Variants of a minibinder against a bacterial GIY-YIG domain-containing protein

The target is a GIY-YIG domain-containing protein from bacteria.

Target sequence: MEKQSKKYYFYVLRCRDATFYTGFSTDVTKRVKTHNLGKGAKYTRNRRPVELIYYEEFQTKSQALKKEYAFKHLTRKQKEDYLREHRVSEEFLLK

Starting binder sequence: SNAEKRRKERILDSLWTKFEATAARLMILFWALEKQEKKEGGRKIPSKKSARLQRQIAANHAREEMLNAMIDEYVAMSWEIEANQ

In silico complex, binder last:
């Protein structure tokens, strides 16, 4: 009865050039739209359209940010391995 | 109003840069606090160093929320101006 439960998300976009963008948000659907409108981060603006290929929900902002940071610093091979382990389709992993 | 669109894009670029930097700083602070708490054996009352890190974390959470709201506001304002012109 205090306040609504708030969820925090780590998310991964596949960009037009087949690179990945890693982000954090409390509303992934709105954030993906912002990226595709050209109002997002500079990285995605010139790599539109971007496509949400994975997200993961956390109970705390700390957990979501830690996951985002860890994923962002993986090699491409390690990112693909992680996404594959989490059932992201091979078509989204192609270079 | 091309000058206006370019100005808004520069503002959005600045907000996004600050938002991403704040998230990175929070991550550094989270790790620093975890390391410090492990040294302290999980006491209930934090040391001065842990308390300072907790205050820095709280400040950066507030900054992230403010920057996120400002980004949303600038995106919404952009649509309103275009719709009226």
């Amino acid at each position: 009865m205090e306040k609504q439960s708030k969820k925090y998300y780590f998310y991964v976009l596949r960009c037009r050039d087949a690179t990945f963008y890693t982000g954090f948000s409390t509303d992934v659907t709105k954030r993906v739209k912002t990226h595709n409108l050209g109002k997002g981060a500079k990285y995605t603006r010139n790599r539109r359209p971007v496509e949400l290929i994975y997200y993961e929900e956390f109970q705390t902002k700390s957990q979501a940010l830690k996951k985002e940071y860890a994923f962002k610093h993986l090699t491409r091979k390690q990112k693909e391995d992680y996404l594959r382990e989490h059932r992201v389709s091979e078509e989204f992993l192609l270079k | 109003s091309n000058a206006e669109k370019r100005r808004k894009e520069r503002i959005l670029d600045s907000l996004w840069t600050k938002f991403e930097a704040t998230a990175a700083r929070l991550m550094i602070l989270f790790w620093a606090l975890e390391k410090q708490e492990k040294k302290e054996g999980g006491r209930k009352i934090p040391s001065k160093k842990s308390a300072r890190l907790q205050r820095q974390i709280a400040a950066n959470h507030a900054r992230e929320e403010m920057l996120n709201a400002m980004i949303d506001e600038y995106v919404a304002m952009s649509w309103e101006i275009e719709a009226n012109q």

All structures and changes in binding described here are computational predictions, not measurements.

Mutant 1. The template, meaning the best design so far, is initially the starting binder. F19Y and E20R edit its first helix, where F19 grazes target F24 and R31, and E20 hydrogen-bonds to Y21 on a target strand. The mutant underperforms in silico and is set aside. It cannot be placed reliably on the target. Swapping a hydrogen-bond acceptor for a long, positive side chain is a plausible cause, though the added hydroxyl at position 19 may also matter.

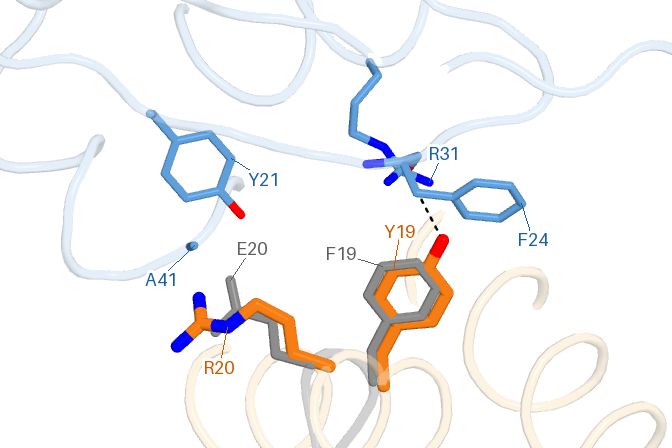
Binder edits F19Y and E20R, with old side chains in gray, new ones in orange, and target Y21, F24, R31 and A41 in blue. The close-ups each come from a single predicted structure, whose polar contacts are dashed; the text follows the consensus of the predictions, so the two can differ.

Mutant 2. D13Q and M27Q put glutamines into helix 1. In the template, D13 forms a salt bridge with target R45, and M27 lies against target K66 and Y69. Predicted binding is weaker, so the template stays. No dependable bound arrangement emerges. Neutral glutamine cannot make a salt bridge, which may explain the loss, but the two edits cannot be judged separately.

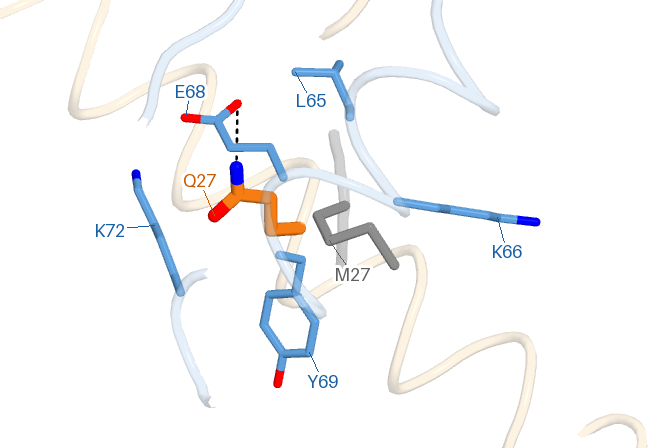
Binder edit M27Q beside target L65, K66, E68, Y69 and K72.

Mutant 3. S78T adds a methyl group to a helix 2 serine that brushes K39 in a target loop. Predicted binding is essentially unchanged, and the edit is not kept. Threonine makes no lasting contact, while binder D72 settles against target K30. The serine's faint contact probably contributes little.

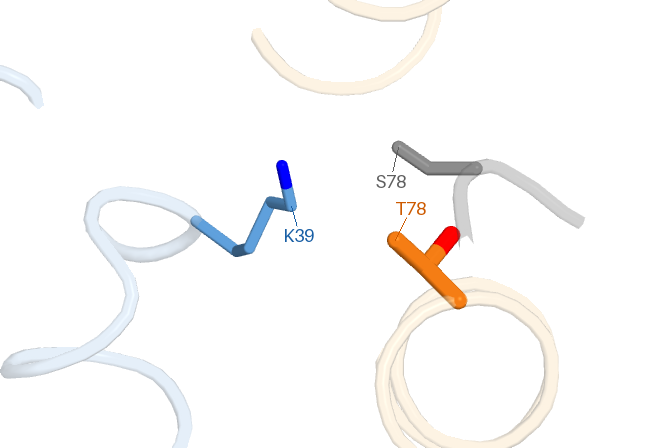
Binder edit S78T near target K39.

Mutant 4. D13G removes the helix 1 side chain that pairs with target R45, and V75W enlarges a helix 2 residue resting on target T34 and K39. This mutant underperforms the template by a wide margin in silico and is dropped. Its position on the target is uncertain. Glycine gives up the charge pair and may loosen the helix, while tryptophan may be too large for the valine's space. Either could be responsible.

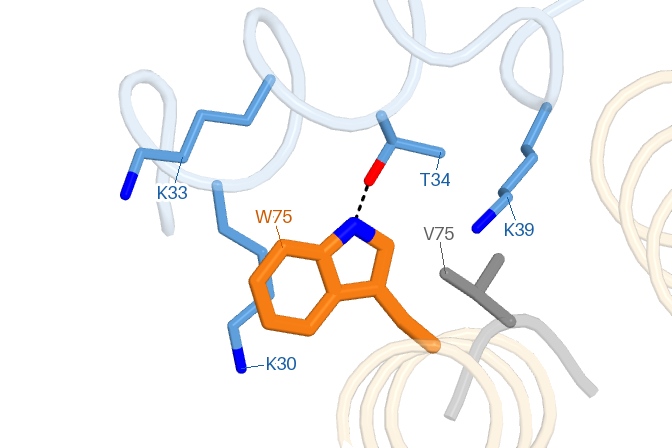
Binder edit V75W with target K30, K33, T34 and K39.

Mutant 5. A21D in helix 1 and Q54R in helix 2 add charges at positions with no stable target contact. The mutant performs on a par with the template in silico, and neither edit is retained. The new side chains do not engage the target either, which is probably why their charges make so little difference.

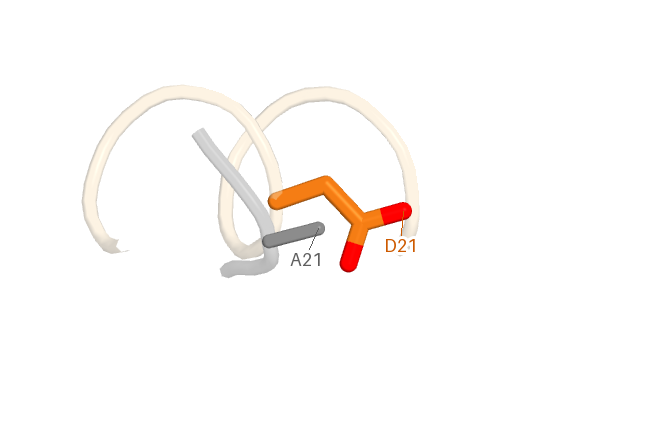
Binder edit A21D, with no target residue near enough to be drawn.

Mutant 6. W16L replaces a helix 1 tryptophan that sits against target R31, G40 and A41 and hydrogen-bonds to the backbone of target K39. Predicted binding is much weaker, so W16 stays. The mutant has no well-defined placement, and here a single edit is responsible. Leucine is hydrophobic too, but it lacks the broad, flat ring and the NH donor that seem to suit this target loop.

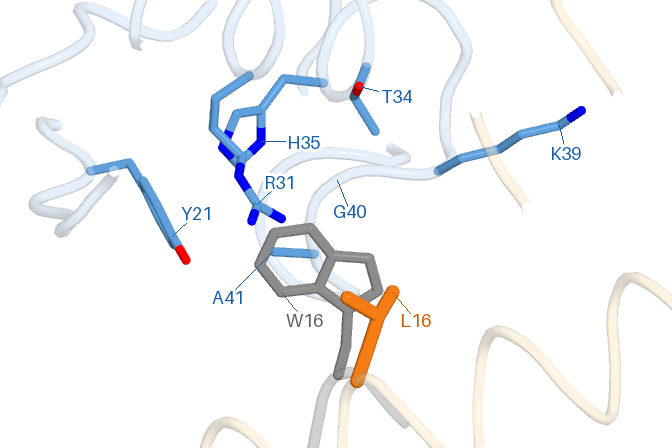
Binder edit W16L among target R31, H35, K39, G40 and A41.

Mutant 7. S78Q puts a longer polar side chain in place of the helix 2 serine that skims target K39. There is no clear change in predicted binding, and the template stands. Glutamine meets that lysine just as lightly, suggesting that extra reach alone adds little here.

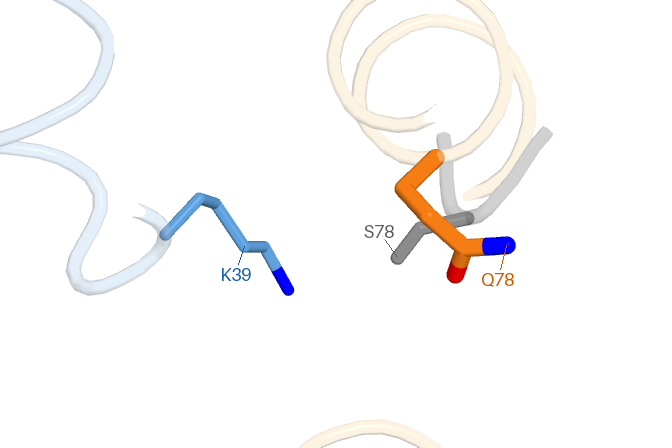
Binder edit S78Q near target K39.

Mutant 8. M27G removes the helix 1 side chain that lies against K66 and Y69 on a target helix. The mutant far outperforms the template in silico and takes its place. G27 only grazes target L65, K66 and Y69, but other binder residues gain contacts: I28 meets target Y69, W31 hydrogen-bonds to the backbone of target K66, and E9 reaches target R45. Methionine may have acted as a wedge between the helices. Glycine usually costs helix stability, but a closer fit appears to outweigh that cost. The glutamine in mutant 2 is nearly as large as methionine and would have offered little such relief.

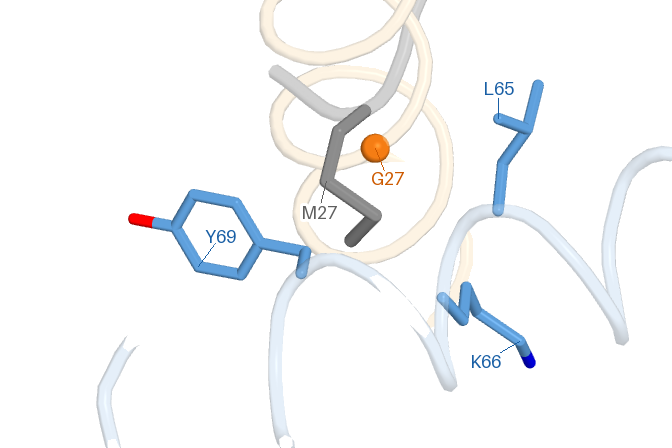
Binder edit M27G facing target L65, K66 and Y69.

Mutant 9. A23V enlarges a helix 1 residue that lightly touches target L65 and E68. H61S shrinks a helix 2 residue that leans on target K61 and hydrogen-bonds to it. Predicted binding is stronger, and both edits join the template. V23 nestles against target F24 and L65, and S61 preserves the hydrogen bond. Binder F30 also gains contact with target K61, and binder E64 with target F24. Valine probably fills a hydrophobic gap while serine may make room for its neighbours, although neither edit is tested alone.

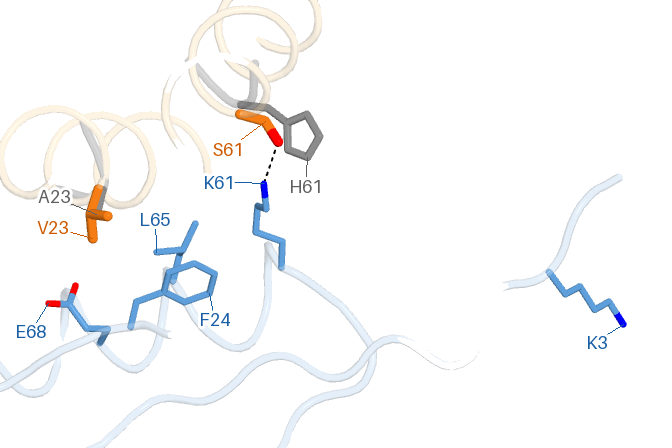
Binder edits A23V and H61S with target F24, K61, L65 and E68.

Mutant 10. In helix 1, D13E lengthens the acid paired with target R45, and F19V removes a ring lying near target F24 and R31. Predicted binding is far weaker, and both edits are discarded. Neither new residue holds a target contact, and the binder shifts. Its W16 leaves target R31 and H35 for K39 and K42, its E20 loses the hydrogen bond to target Y21, and its E9 pairs with target K39. Keeping the negative charge does not preserve the R45 salt bridge here, perhaps because length matters, or because the F19 ring helps to seat the helix.

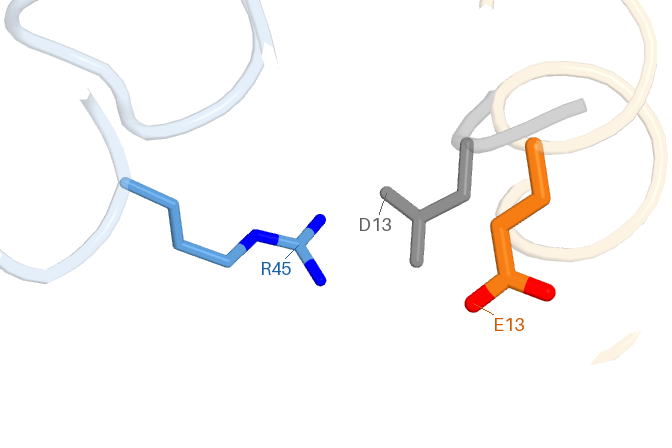
Binder edit D13E beside target R45.

Mutant 11. V23I and S61T each add one carbon. V23 in helix 1 rests on target F24 and L65, and S61 in helix 2 hydrogen-bonds to target K61. The mutant roughly matches the template in silico and is not adopted. I23 keeps the valine's partners, while T61 touches the lysine without the hydrogen bond. Binder F30 loses contact with target K61, and binder E64 with target F24. The contacts do not explain why these losses cost so little.

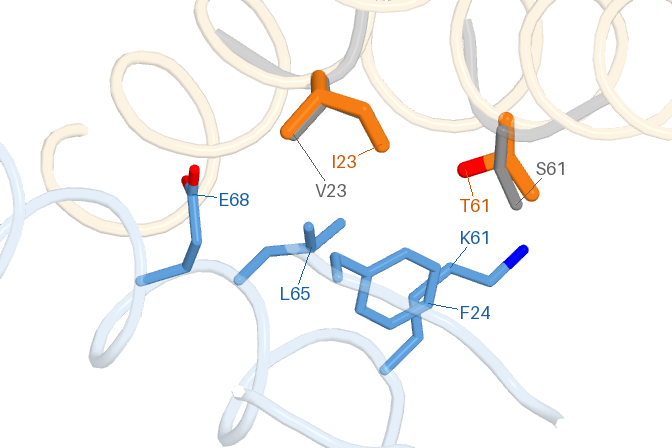
Binder edits V23I and S61T with target F24, K61, L65 and E68.

Mutant 12. F30Y and W31I alter adjacent aromatic residues in helix 1. F30 covers target K61, S62, L65 and K66, while W31 lies on target K66 and Y69 and hydrogen-bonds to the K66 backbone. Predicted binding stays about level, leaving the template as it is. Y30 keeps the old partners except K61, and I31 keeps the packing without the hydrogen bond. A backbone hydrogen bond appears between binder S61 and target K61. Nonpolar coverage seems to matter more here than the exact side chain.

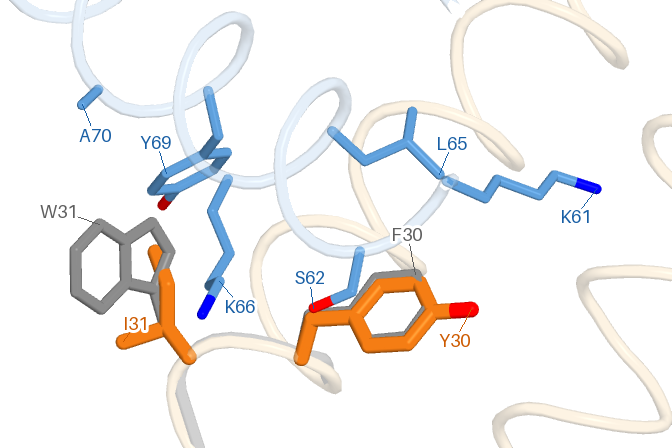
Binder edits F30Y and W31I along target K61, S62, L65, K66 and Y69.

Mutant 13. S78I and W79L lie toward the end of helix 2, where S78 brushes target K39 and W79 rests on target L37. The mutant outperforms the template in silico, so both edits are carried forward. I78 now sits against K39, and L79 maintains the contact with L37. A lysine has a hydrocarbon stem beneath its charged tip, and isoleucine may cover that stem better than the polar threonine and glutamine tried earlier. The smaller residue at position 79 could also contribute.

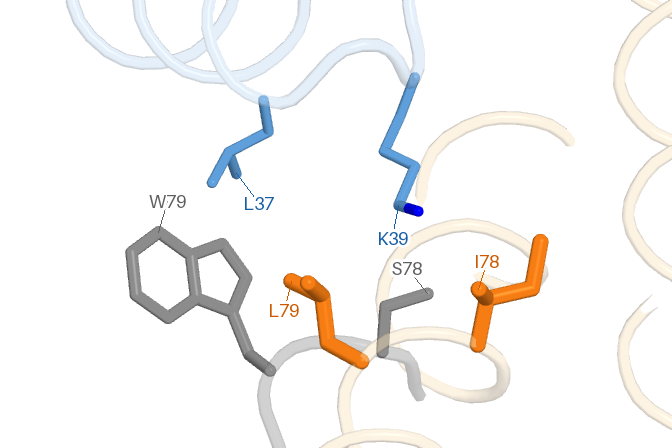
Binder edits S78I and W79L beside target L37 and K39.

Mutant 14. W31I is now paired with Q54R. In helix 1, W31 contacts target K66 and Y69 and hydrogen-bonds to the K66 backbone, whereas Q54 in helix 2 has no regular target partner. Predicted binding is much the same, and neither edit is kept. I31 again holds the packing, R54 stays unengaged, and binder W16 loses touch with target H35. Together with mutant 12, this suggests that the W31 hydrogen bond is dispensable.

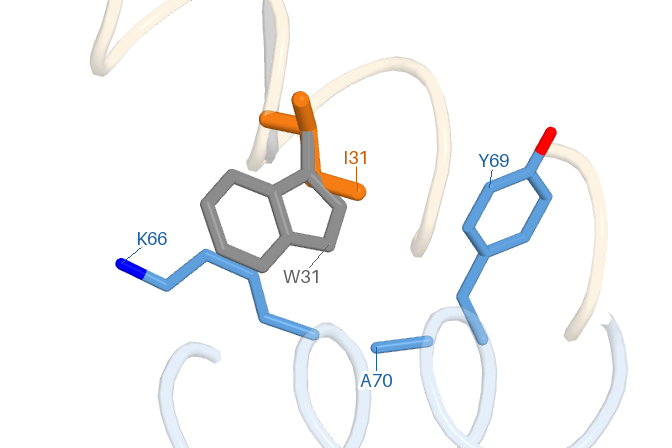
Binder edit W31I with target K66, Y69 and A70.

Mutant 15. F19Q and V75D make two hydrophobic positions polar. In the current template, F19 in helix 1 lies against target R31, and V75 in helix 2 against target K39. The mutant underperforms in silico and is set aside. Q19 only skims R31, D75 touches K39 without forming a salt bridge, and binder L79 loses target L37. Reduced nonpolar packing at either site could be the cause. Placing an acid beside a lysine does not guarantee a charge pair.

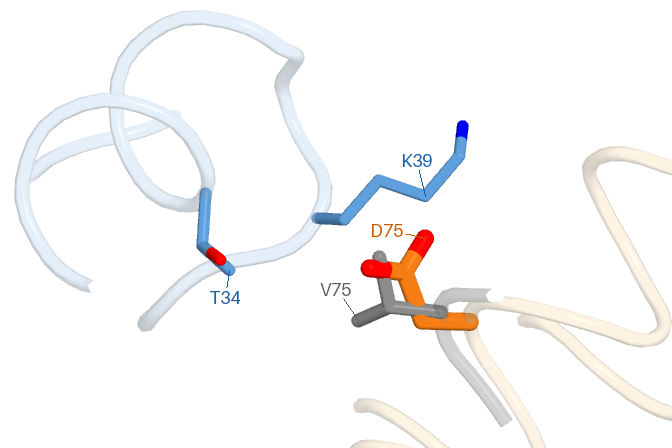
Binder edit V75D near target T34 and K39.

Mutant 16. L79V shortens the helix 2 residue that contacts target L37. The mutant and the template perform alike in silico, so L79 remains. V79 lies against target K39 instead, and binder W16 loses its contact with target H35. The new packing may make up for the old, which would leave this position some freedom in size.

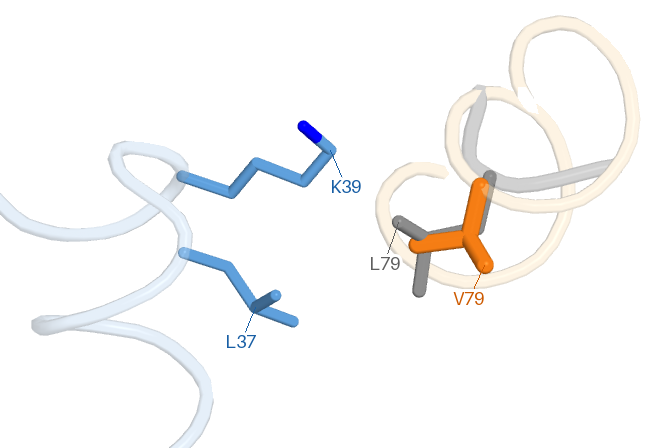
Binder edit L79V with target L37 and K39.

Mutant 17. A24M and F30Y both enlarge helix 1 residues. A24 just reaches target Y69, and F30 spans target K61, S62, L65 and K66. Predicted binding hardly moves, and the template is retained. M24 extends over target Y69, K72 and H73, Y30 keeps the phenylalanine's partners, and a backbone hydrogen bond forms between binder S61 and target K61. The added contacts bring no evident benefit, possibly because holding a flexible methionine in place has its own cost.

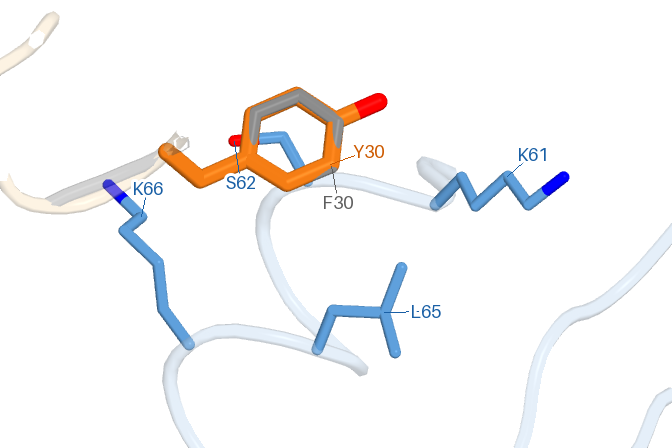
Binder edit F30Y against target K61, S62, L65 and K66.

The best design overall is mutant 13, which carries A23V, M27G, H61S, S78I and W79L. Its predicted binding is much stronger than that of the starting binder, and its interface is modelled with confidence.

Final binder sequence: SNAEKRRKERILDSLWTKFEATVARLGILFWALEKQEKKEGGRKIPSKKSARLQRQIAANSAREEMLNAMIDEYVAMILEIEANQ

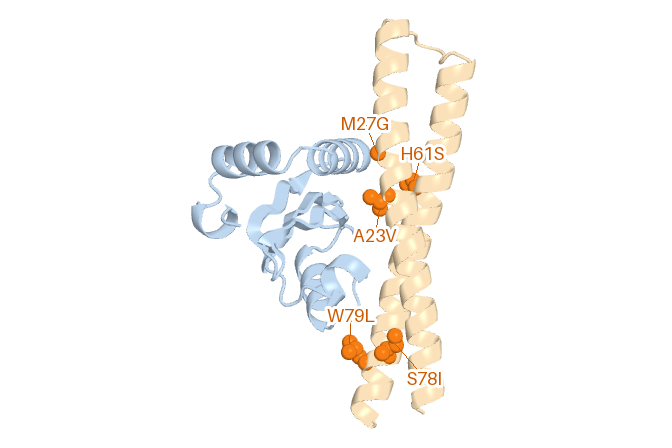
The final complex, with the target in pale blue, the binder in pale orange, and side chains that differ from the start as orange spheres.

Against this target, the predictions favor a tryptophan at binder position 16, lying against target R31, G40 and A41 and hydrogen-bonding to the K39 backbone. Around it, they favor keeping D13 for target R45, F19 for target R31 and E20 for target Y21, although the evidence for these three comes only from paired edits.

Further along helix 1, the preferred pattern is a branched hydrophobic residue at position 23 for target F24 and L65, glycine at 27, an aromatic ring at 30, and tryptophan or isoleucine at 31 for target K66 and Y69. On helix 2, the predictions favor a small hydroxyl-bearing residue at 61 and moderately sized aliphatic residues at 75, 78 and 79, facing target L37 and K39. Acids complement the target's lysines in the final model: binder E9 and E82 pair with K39, E34 with K66, E64 and E65 with K61, and D72 with K30.

The predictions argue most directly against leucine at binder position 16 and a long side chain such as methionine at 27. More tentatively, they argue against replacing D13 even with glutamate, losing the ring at 19, reversing the charge at 20, or putting a very bulky or acidic residue at 75.